# A helical minibinder against a streptococcal DUF3775 protein

The surface that this binder covers on the DUF3775 domain-containing protein of Streptococcus is made of helices and their connecting loops, with hydrophobic side chains lying among charged, mostly acidic ones. The binder has 63 residues and three helices.

Target sequence: MYRNLIKVAKDVVKLANKRDKDRRENKTFKIISLADIQISDEVDLLSKQIVELLMKLNRDEVIALQTIMYLGRENNVEQKSPDEIFFTRFDEVKSSSQDSKEIEVLYMVDKPLGEYLTEGYRILGIKL

Starting binder: SAEAFILLEGVQIYKKFHFELGFPKEESIKLTLAKMKKKYPEQSKEVNEDTLRELFNGVFERP

In silico complex, binder last:
Amino acid sequence: MYRNLIKVAKDVVKLANKRDKDRRENKTFKIISLADIQISDEVDLLSKQIVELLMKLNRDEVIALQTIMYLGRENNVEQKSPDEIFFTRFDEVKSSSQDSKEIEVLYMVDKPLGEYLTEGYRILGIKL
Amino acid sequence: SAEAFILLEGVQIYKKFHFELGFPKEESIKLTLAKMKKKYPEQSKEVNEDTLRELFNGVFERP
């Protein structure tokens, strides 16, 4: 399962890394009034592209990438096979998931996906 | 799909109202809905406060 998602994961990581780099380089304090709230900018375009990629997946594939994201975020060192690490966590994430595919995608899009997916796949023995 | 993009924009609007500007959750939902209805009247005609509440709970109220 996670091996079949490597191509889409690479594409998501590229987009998320560019977005996260742009966010770091453009950090400025802004006071936003109700009249001046704006929806779209360059960062929003990269997030839209990530959503487009993830929405092509089925729900189980989205949950699989979310599982890998959690592995990368948690970053626990385990003395288990990659398959055992992945499927144990995948079963937990899937059993606790109550939302539609759309909500699951929108939940993960703003996470540090480049960092977390890269580290999650490294834990599974795969360099992206 | 176009529907996922509209929901993404809704998430981003709500984030600005609730988390950045500090409005209460229920007021932020109402303000977000109003902006979505104005910008995307046809595509958001099935969107209501309950739809947005379910979406924002799923997106923002997880560990």

All structures here are modeled, so every effect on binding is a prediction and not a measurement. Each step mutates the parent, meaning the best binder so far, and is compared with it.

## 1. p.Glu9Val

Glu9, in binder helix 1, has no steady contact with the target. In the p.Glu9Val variant, the binder's predicted hold is stronger, and this variant becomes the parent. Val9 packs against target Val43, while binder Leu7 gains contact with target Leu106. A small hydrophobic group probably suits this spot better than a carboxylate near an acidic loop.

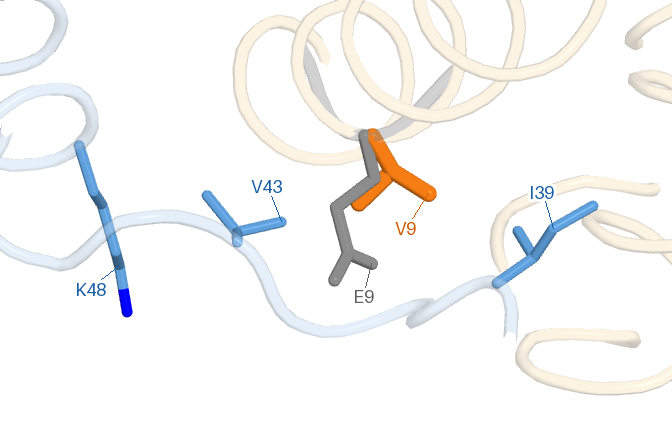
The p.Glu9Val site, with the old side chain in gray, the new one in orange, and target Ile39, Val43 and Lys48 in blue. In every panel, a dashed line is a polar contact in that particular model; the discussion ignores those that don't recur across predictions.

## 2. p.Leu55Phe

Leu55, in helix 3, rests against target Leu106. Predicted binding after p.Leu55Phe is far weaker, and the parent stands. The ring reaches target Glu102 and Ile103 as well as Leu106, so lost contact does not explain the result; its bulk may fit poorly.

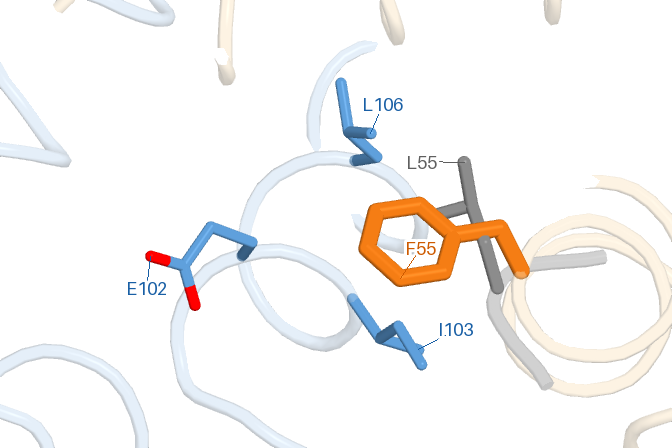
The p.Leu55Phe site with target Glu102, Ile103 and Leu106.

## 3. p.Glu54Trp

Glu54, in helix 3, touches target Ile103 and lies near the like charge of target Asp99. With p.Glu54Trp, the binder is predicted to perform much like the parent, which is retained. Trp54 meets target Ser100 and Ile103, but binder Arg62 loses its salt bridge to Asp99, perhaps canceling the relief from repulsion.

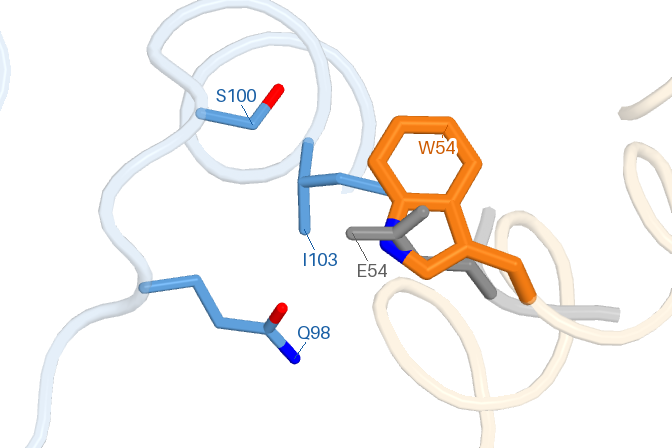
The p.Glu54Trp site with target Gln98, Ser100 and Ile103.

## 4. p.Lys35Thr

Lys35, in helix 2, only grazes target Asp41. For this binder, p.Lys35Thr is computed to be roughly binding-neutral and is not kept. Thr35 merely brushes target Ile37, suggesting that neither side chain contributes much.

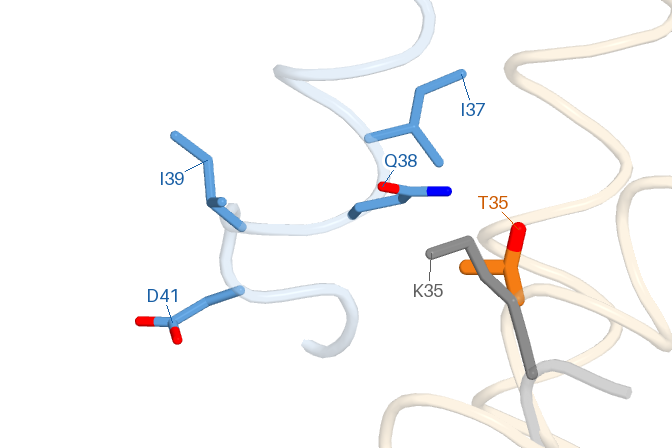
The p.Lys35Thr site with target Ile37, Gln38, Ile39 and Asp41.

## 5. p.Glu54Arg

This mutation reverses the charge of Glu54, beside target Asp99 and Ile103. With p.Glu54Arg, the binder is predicted to bind more loosely, so glutamate stays. Arg54 forms a salt bridge to Asp99, while binder Arg62 loses its own and binder Val59 leaves target Leu106. The two arginines may compete for one partner.

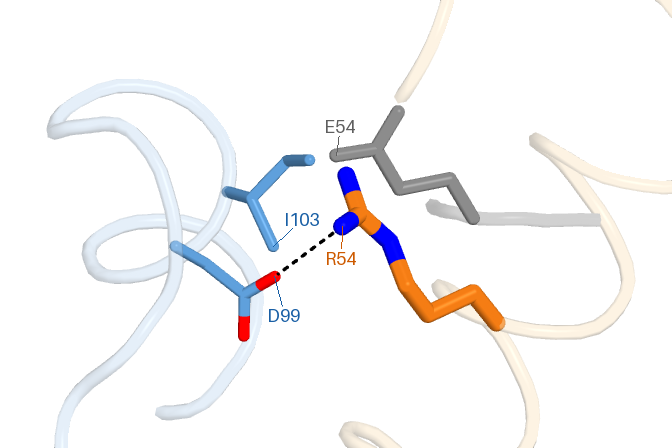
The p.Glu54Arg site with target Asp99 and Ile103.

## 6. p.Leu55Met and p.Val59Tyr

In helix 3, Leu55 and Val59 both contact target Leu106, and Val59 also meets target Tyr107. Introduced together, p.Leu55Met and p.Val59Tyr give a predicted affinity that is severely compromised, and both are dropped. The complex cannot be modeled reliably, so the new contacts are unknown and neither mutation can be singled out.

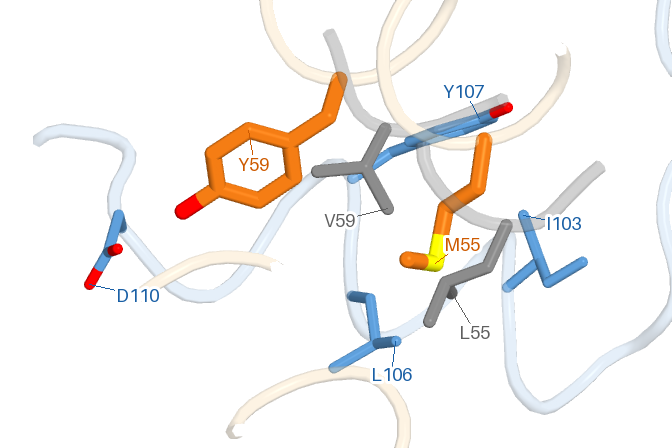
The p.Leu55Met and p.Val59Tyr sites with target Ile103, Leu106, Tyr107 and Asp110.

## 7. p.Phe5Gln and p.Lys35Thr

Phe5, in helix 1, lies against target Val43 and Lys48; binder Lys35 skims target Asp41. In the variant with p.Phe5Gln and p.Lys35Thr, the modeled hold on the target is stronger, and both are carried forward.

Gln5 hydrogen-bonds to target Glu52 and the Lys48 backbone, and the backbone of binder Ser1 also bonds to Glu52. Thr35 remains marginal. Because p.Lys35Thr alone is neutral in the same parent, the gain probably comes from glutamine, whose amide offers bonds that a phenyl ring cannot.

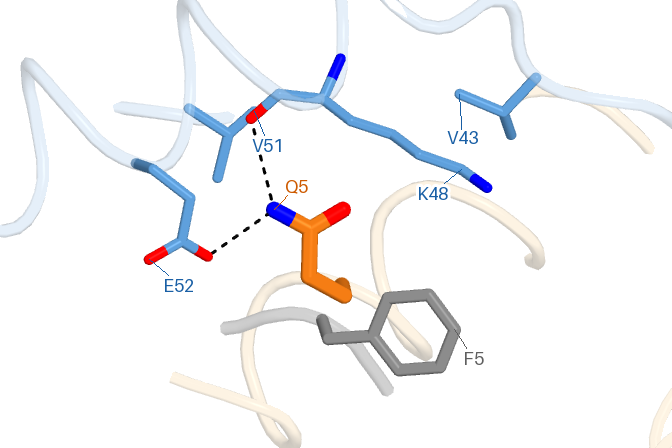
The p.Phe5Gln site with target Val43, Lys48, Val51 and Glu52.

## 8. p.Leu7Met

Leu7, in helix 1, leans on target Leu106. Predicted binding after p.Leu7Met is about the same, and leucine is retained. Met7 makes only glancing contact with Leu106, which suggests some tolerance for looser packing here.

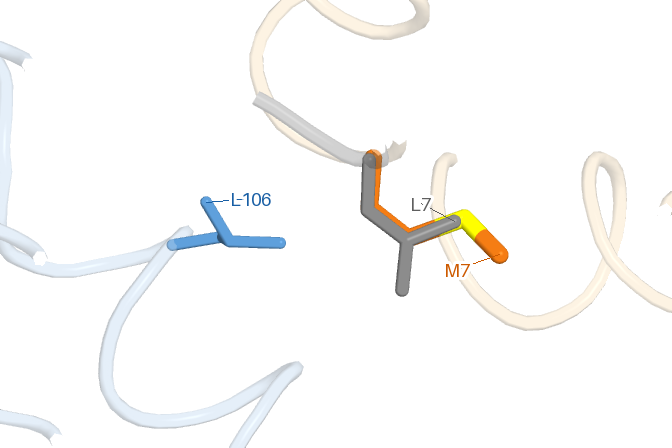
The p.Leu7Met site with target Leu106.

## 9. p.Lys15Arg and p.Phe17Val

Further along helix 1, Lys15 forms a salt bridge with target Asp110, and Phe17 covers target Leu34 and Ile37. With p.Lys15Arg and p.Phe17Val, the binder is predicted to underperform the parent by a wide margin, and neither is kept.

Arg15 preserves the bridge but approaches the like charge of target Arg23, while Val17 scarcely reaches the hydrophobic pair. The hydrogen bonds from binder Ser1 and Gln5 also disappear. Repulsion, lost packing or both could be responsible.

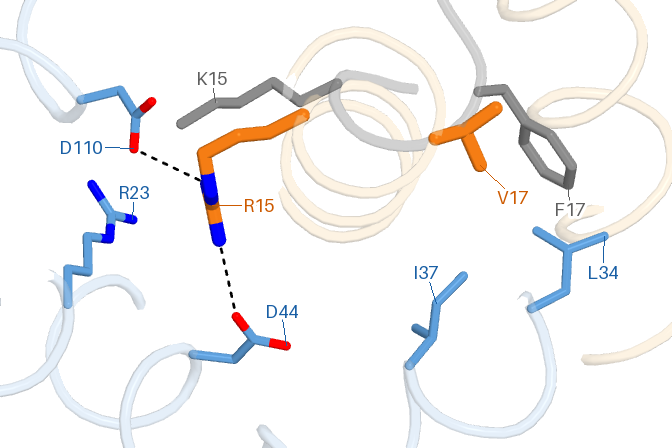
The p.Lys15Arg and p.Phe17Val sites with target Arg23, Leu34, Ile37, Asp44 and Asp110.

## 10. p.Lys39Leu

Binder Lys39, in helix 2, hydrogen-bonds to the backbone of target Ile39 and Ser40. For this binder, p.Lys39Leu is expected to hinder binding and is set aside. Leu39 finds no lasting contact, probably because a hydrocarbon cannot replace an ammonium group as a donor to backbone carbonyls.

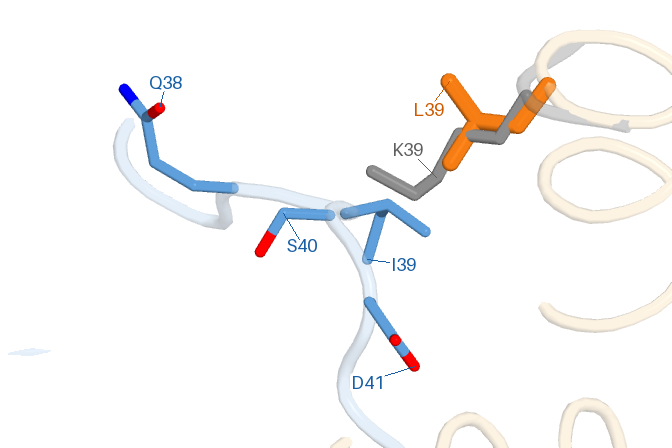
The p.Lys39Leu site with target Gln38, Ile39, Ser40 and Asp41.

## 11. p.Arg62Phe

Arg62, in the binder's C-terminal loop, forms salt bridges with target Asp99 and Glu104 and lies against target Tyr107. With p.Arg62Phe, the modeled binder binds far more loosely, so arginine stays. Phe62 has no stable partner, and the binder sits differently on the target. The salt bridges plausibly help fix its orientation.

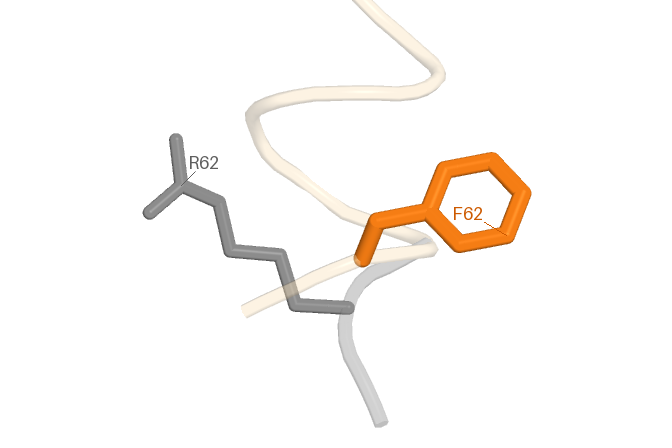
The p.Arg62Phe site, with the old binder laid onto the new pose and no target residue near enough to draw.

## 12. p.Leu7Ile and p.Leu21Ile

Toward opposite ends of helix 1, Leu7 contacts target Leu106 and Leu21 contacts target Ile37. Introduced together, p.Leu7Ile and p.Leu21Ile greatly compromise the computed affinity, and the parent stands. No dependable binding arrangement emerges. Branching close to the backbone might disturb the helix or its packing, but the two effects cannot be separated.

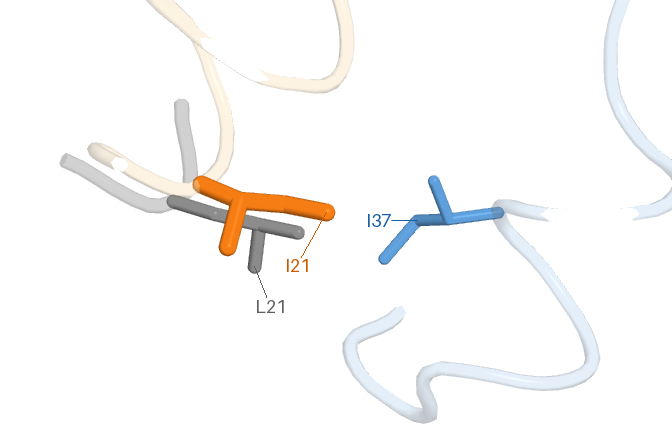
The p.Leu21Ile site with target Ile37.

## 13. p.Glu54Val

The parent's Glu54 still touches target Ile103 and lies close to target Asp99. In the p.Glu54Val variant, the predicted hold is stronger, making it the new parent.

Val54 hardly touches Ile103, so direct packing is an unlikely cause; elsewhere, binder Tyr40 gains a hydrogen bond to target Glu42. Tryptophan, arginine and valine all remove the negative charge, but only valine leaves binder Arg62 paired with Asp99. That may explain the difference, although valine enters a different parent.

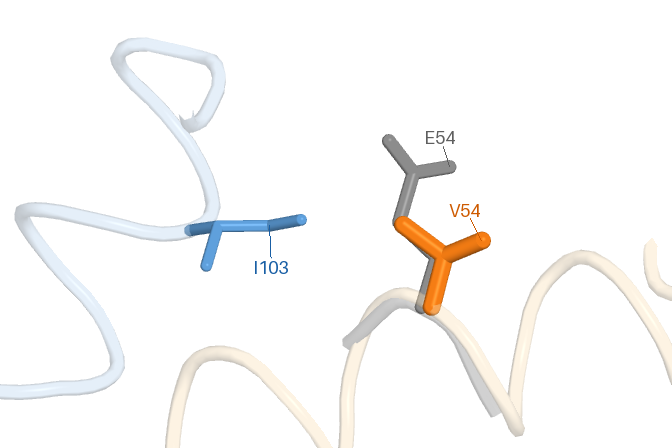
The p.Glu54Val site with target Ile103.

## 14. p.Glu3Tyr

Glu3, early in helix 1, sits near the like charge of target Glu102. Computed binding after p.Glu3Tyr is far weaker, and glutamate is retained. Tyr3 settles against Glu102, but the binder shifts: its Leu8 leaves target Val51, and its Val9 and Gln12 leave target Glu42. Accommodating the ring seems to cost more than removing the repulsion gains.

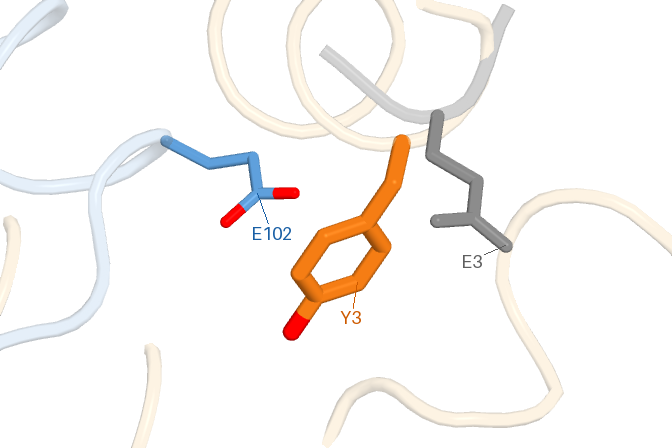
The p.Glu3Tyr site with target Glu102.

## 15. p.Gln5Met

Binder Gln5 packs against target Lys48 and Glu52 and hydrogen-bonds to both. With p.Gln5Met, the binder is expected to underperform the parent, so glutamine stays. Met5 touches both residues and target Val51, but the hydrogen bonds vanish, including that from binder Ser1. As with phenylalanine, nonpolar contact appears a poor substitute for them.

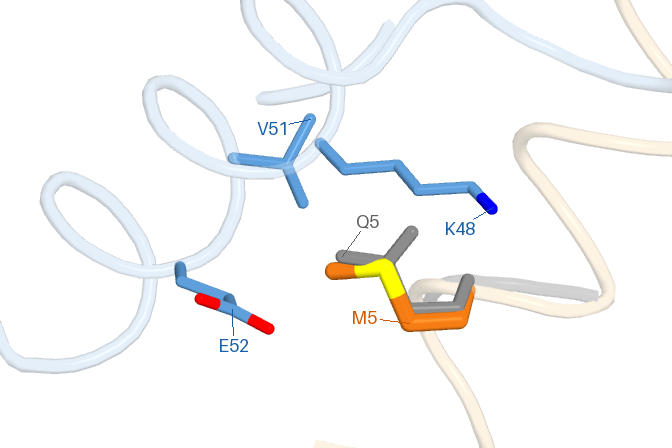
The p.Gln5Met site with target Lys48, Val51 and Glu52.

## 16. p.Tyr40His

Tyr40, in the loop after helix 2, rests on target Glu42 and hydrogen-bonds to it. For this binder, p.Tyr40His hinders predicted binding and is not kept. His40 bonds to target Asp41 instead, and binder Val9, Gln12 and Ile13 all lose contact with Glu42. The longer tyrosine may hold that glutamate against helix 1.

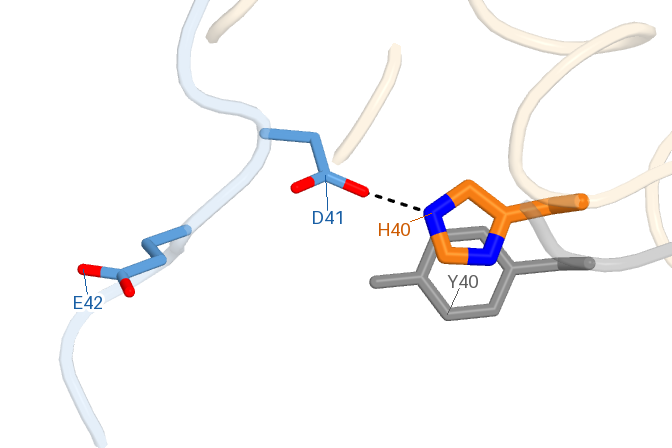
The p.Tyr40His site with target Asp41 and Glu42.

## 17. p.Leu8Asp

Leu8, in helix 1, nestles among target Val43, Lys48, Val51 and Leu106. Introduced into the binder, p.Leu8Asp gives a sharply reduced predicted affinity, and the parent stands. Asp8 retains only Val43 and Leu106, and binder Leu7 loses its contact with Leu106. Burying a short, charged side chain in this largely nonpolar site probably carries a heavy desolvation cost.

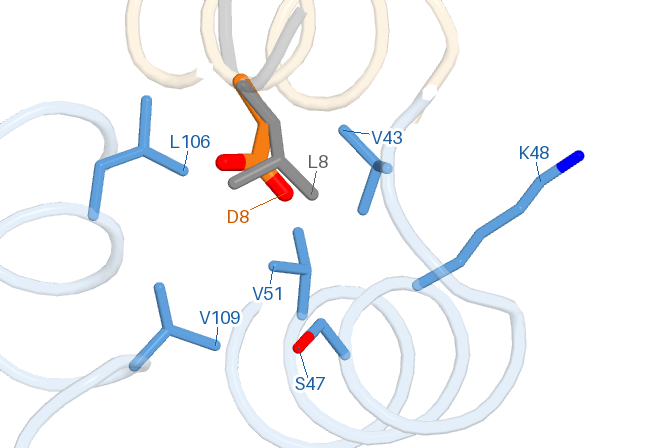
The p.Leu8Asp site with target Val43, Ser47, Lys48, Val51, Leu106 and Val109.

## The best design and the target's preferences

The best of the series is the step 13 variant, carrying p.Phe5Gln, p.Glu9Val, p.Lys35Thr and p.Glu54Val. Its predicted binding is far better than that of the starting binder, and its interface is modeled with confidence.

Final binder: SAEAQILLVGVQIYKKFHFELGFPKEESIKLTLATMKKKYPEQSKEVNEDTLRVLFNGVFERP

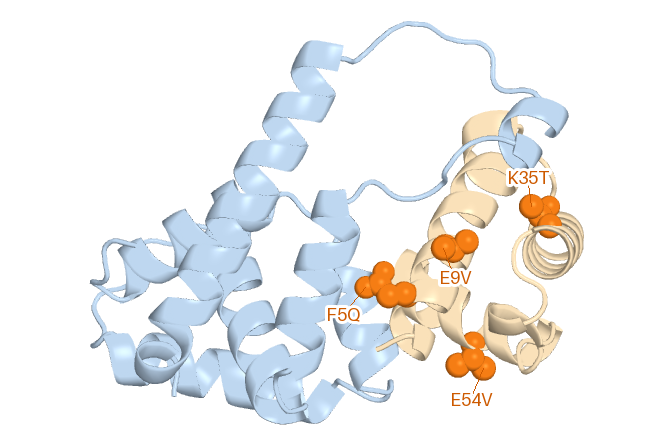
The whole final complex, with the target in pale blue, the binder in pale orange, and side chains that differ from the start as orange spheres.

The predictions favor a hydrophobic face on helix 1, with leucine at position 8 against target Val51 and Leu106, and a small nonpolar residue at 9. They also favor leucine over phenylalanine at 55. Binder Phe17, Leu21 and Val59 extend the packing, although each is mutated only alongside another residue.

Around this face, the models favor specific polar partners: glutamine at 5 for target Lys48 and Glu52, lysine at 39 for the target backbone, tyrosine at 40 for target Glu42, and arginine at 62 for target Asp99 and Glu104. Position 54 does best with a small, uncharged side chain that leaves those salt bridges intact.

The predictions argue against a carboxylate at 8, a bulky ring at 3 or 55, a competing arginine at 54, and nonpolar replacements at 5, 39 or 62. On this surface, a new contact seldom appears to repay the loss of a well-placed hydrogen bond or salt bridge.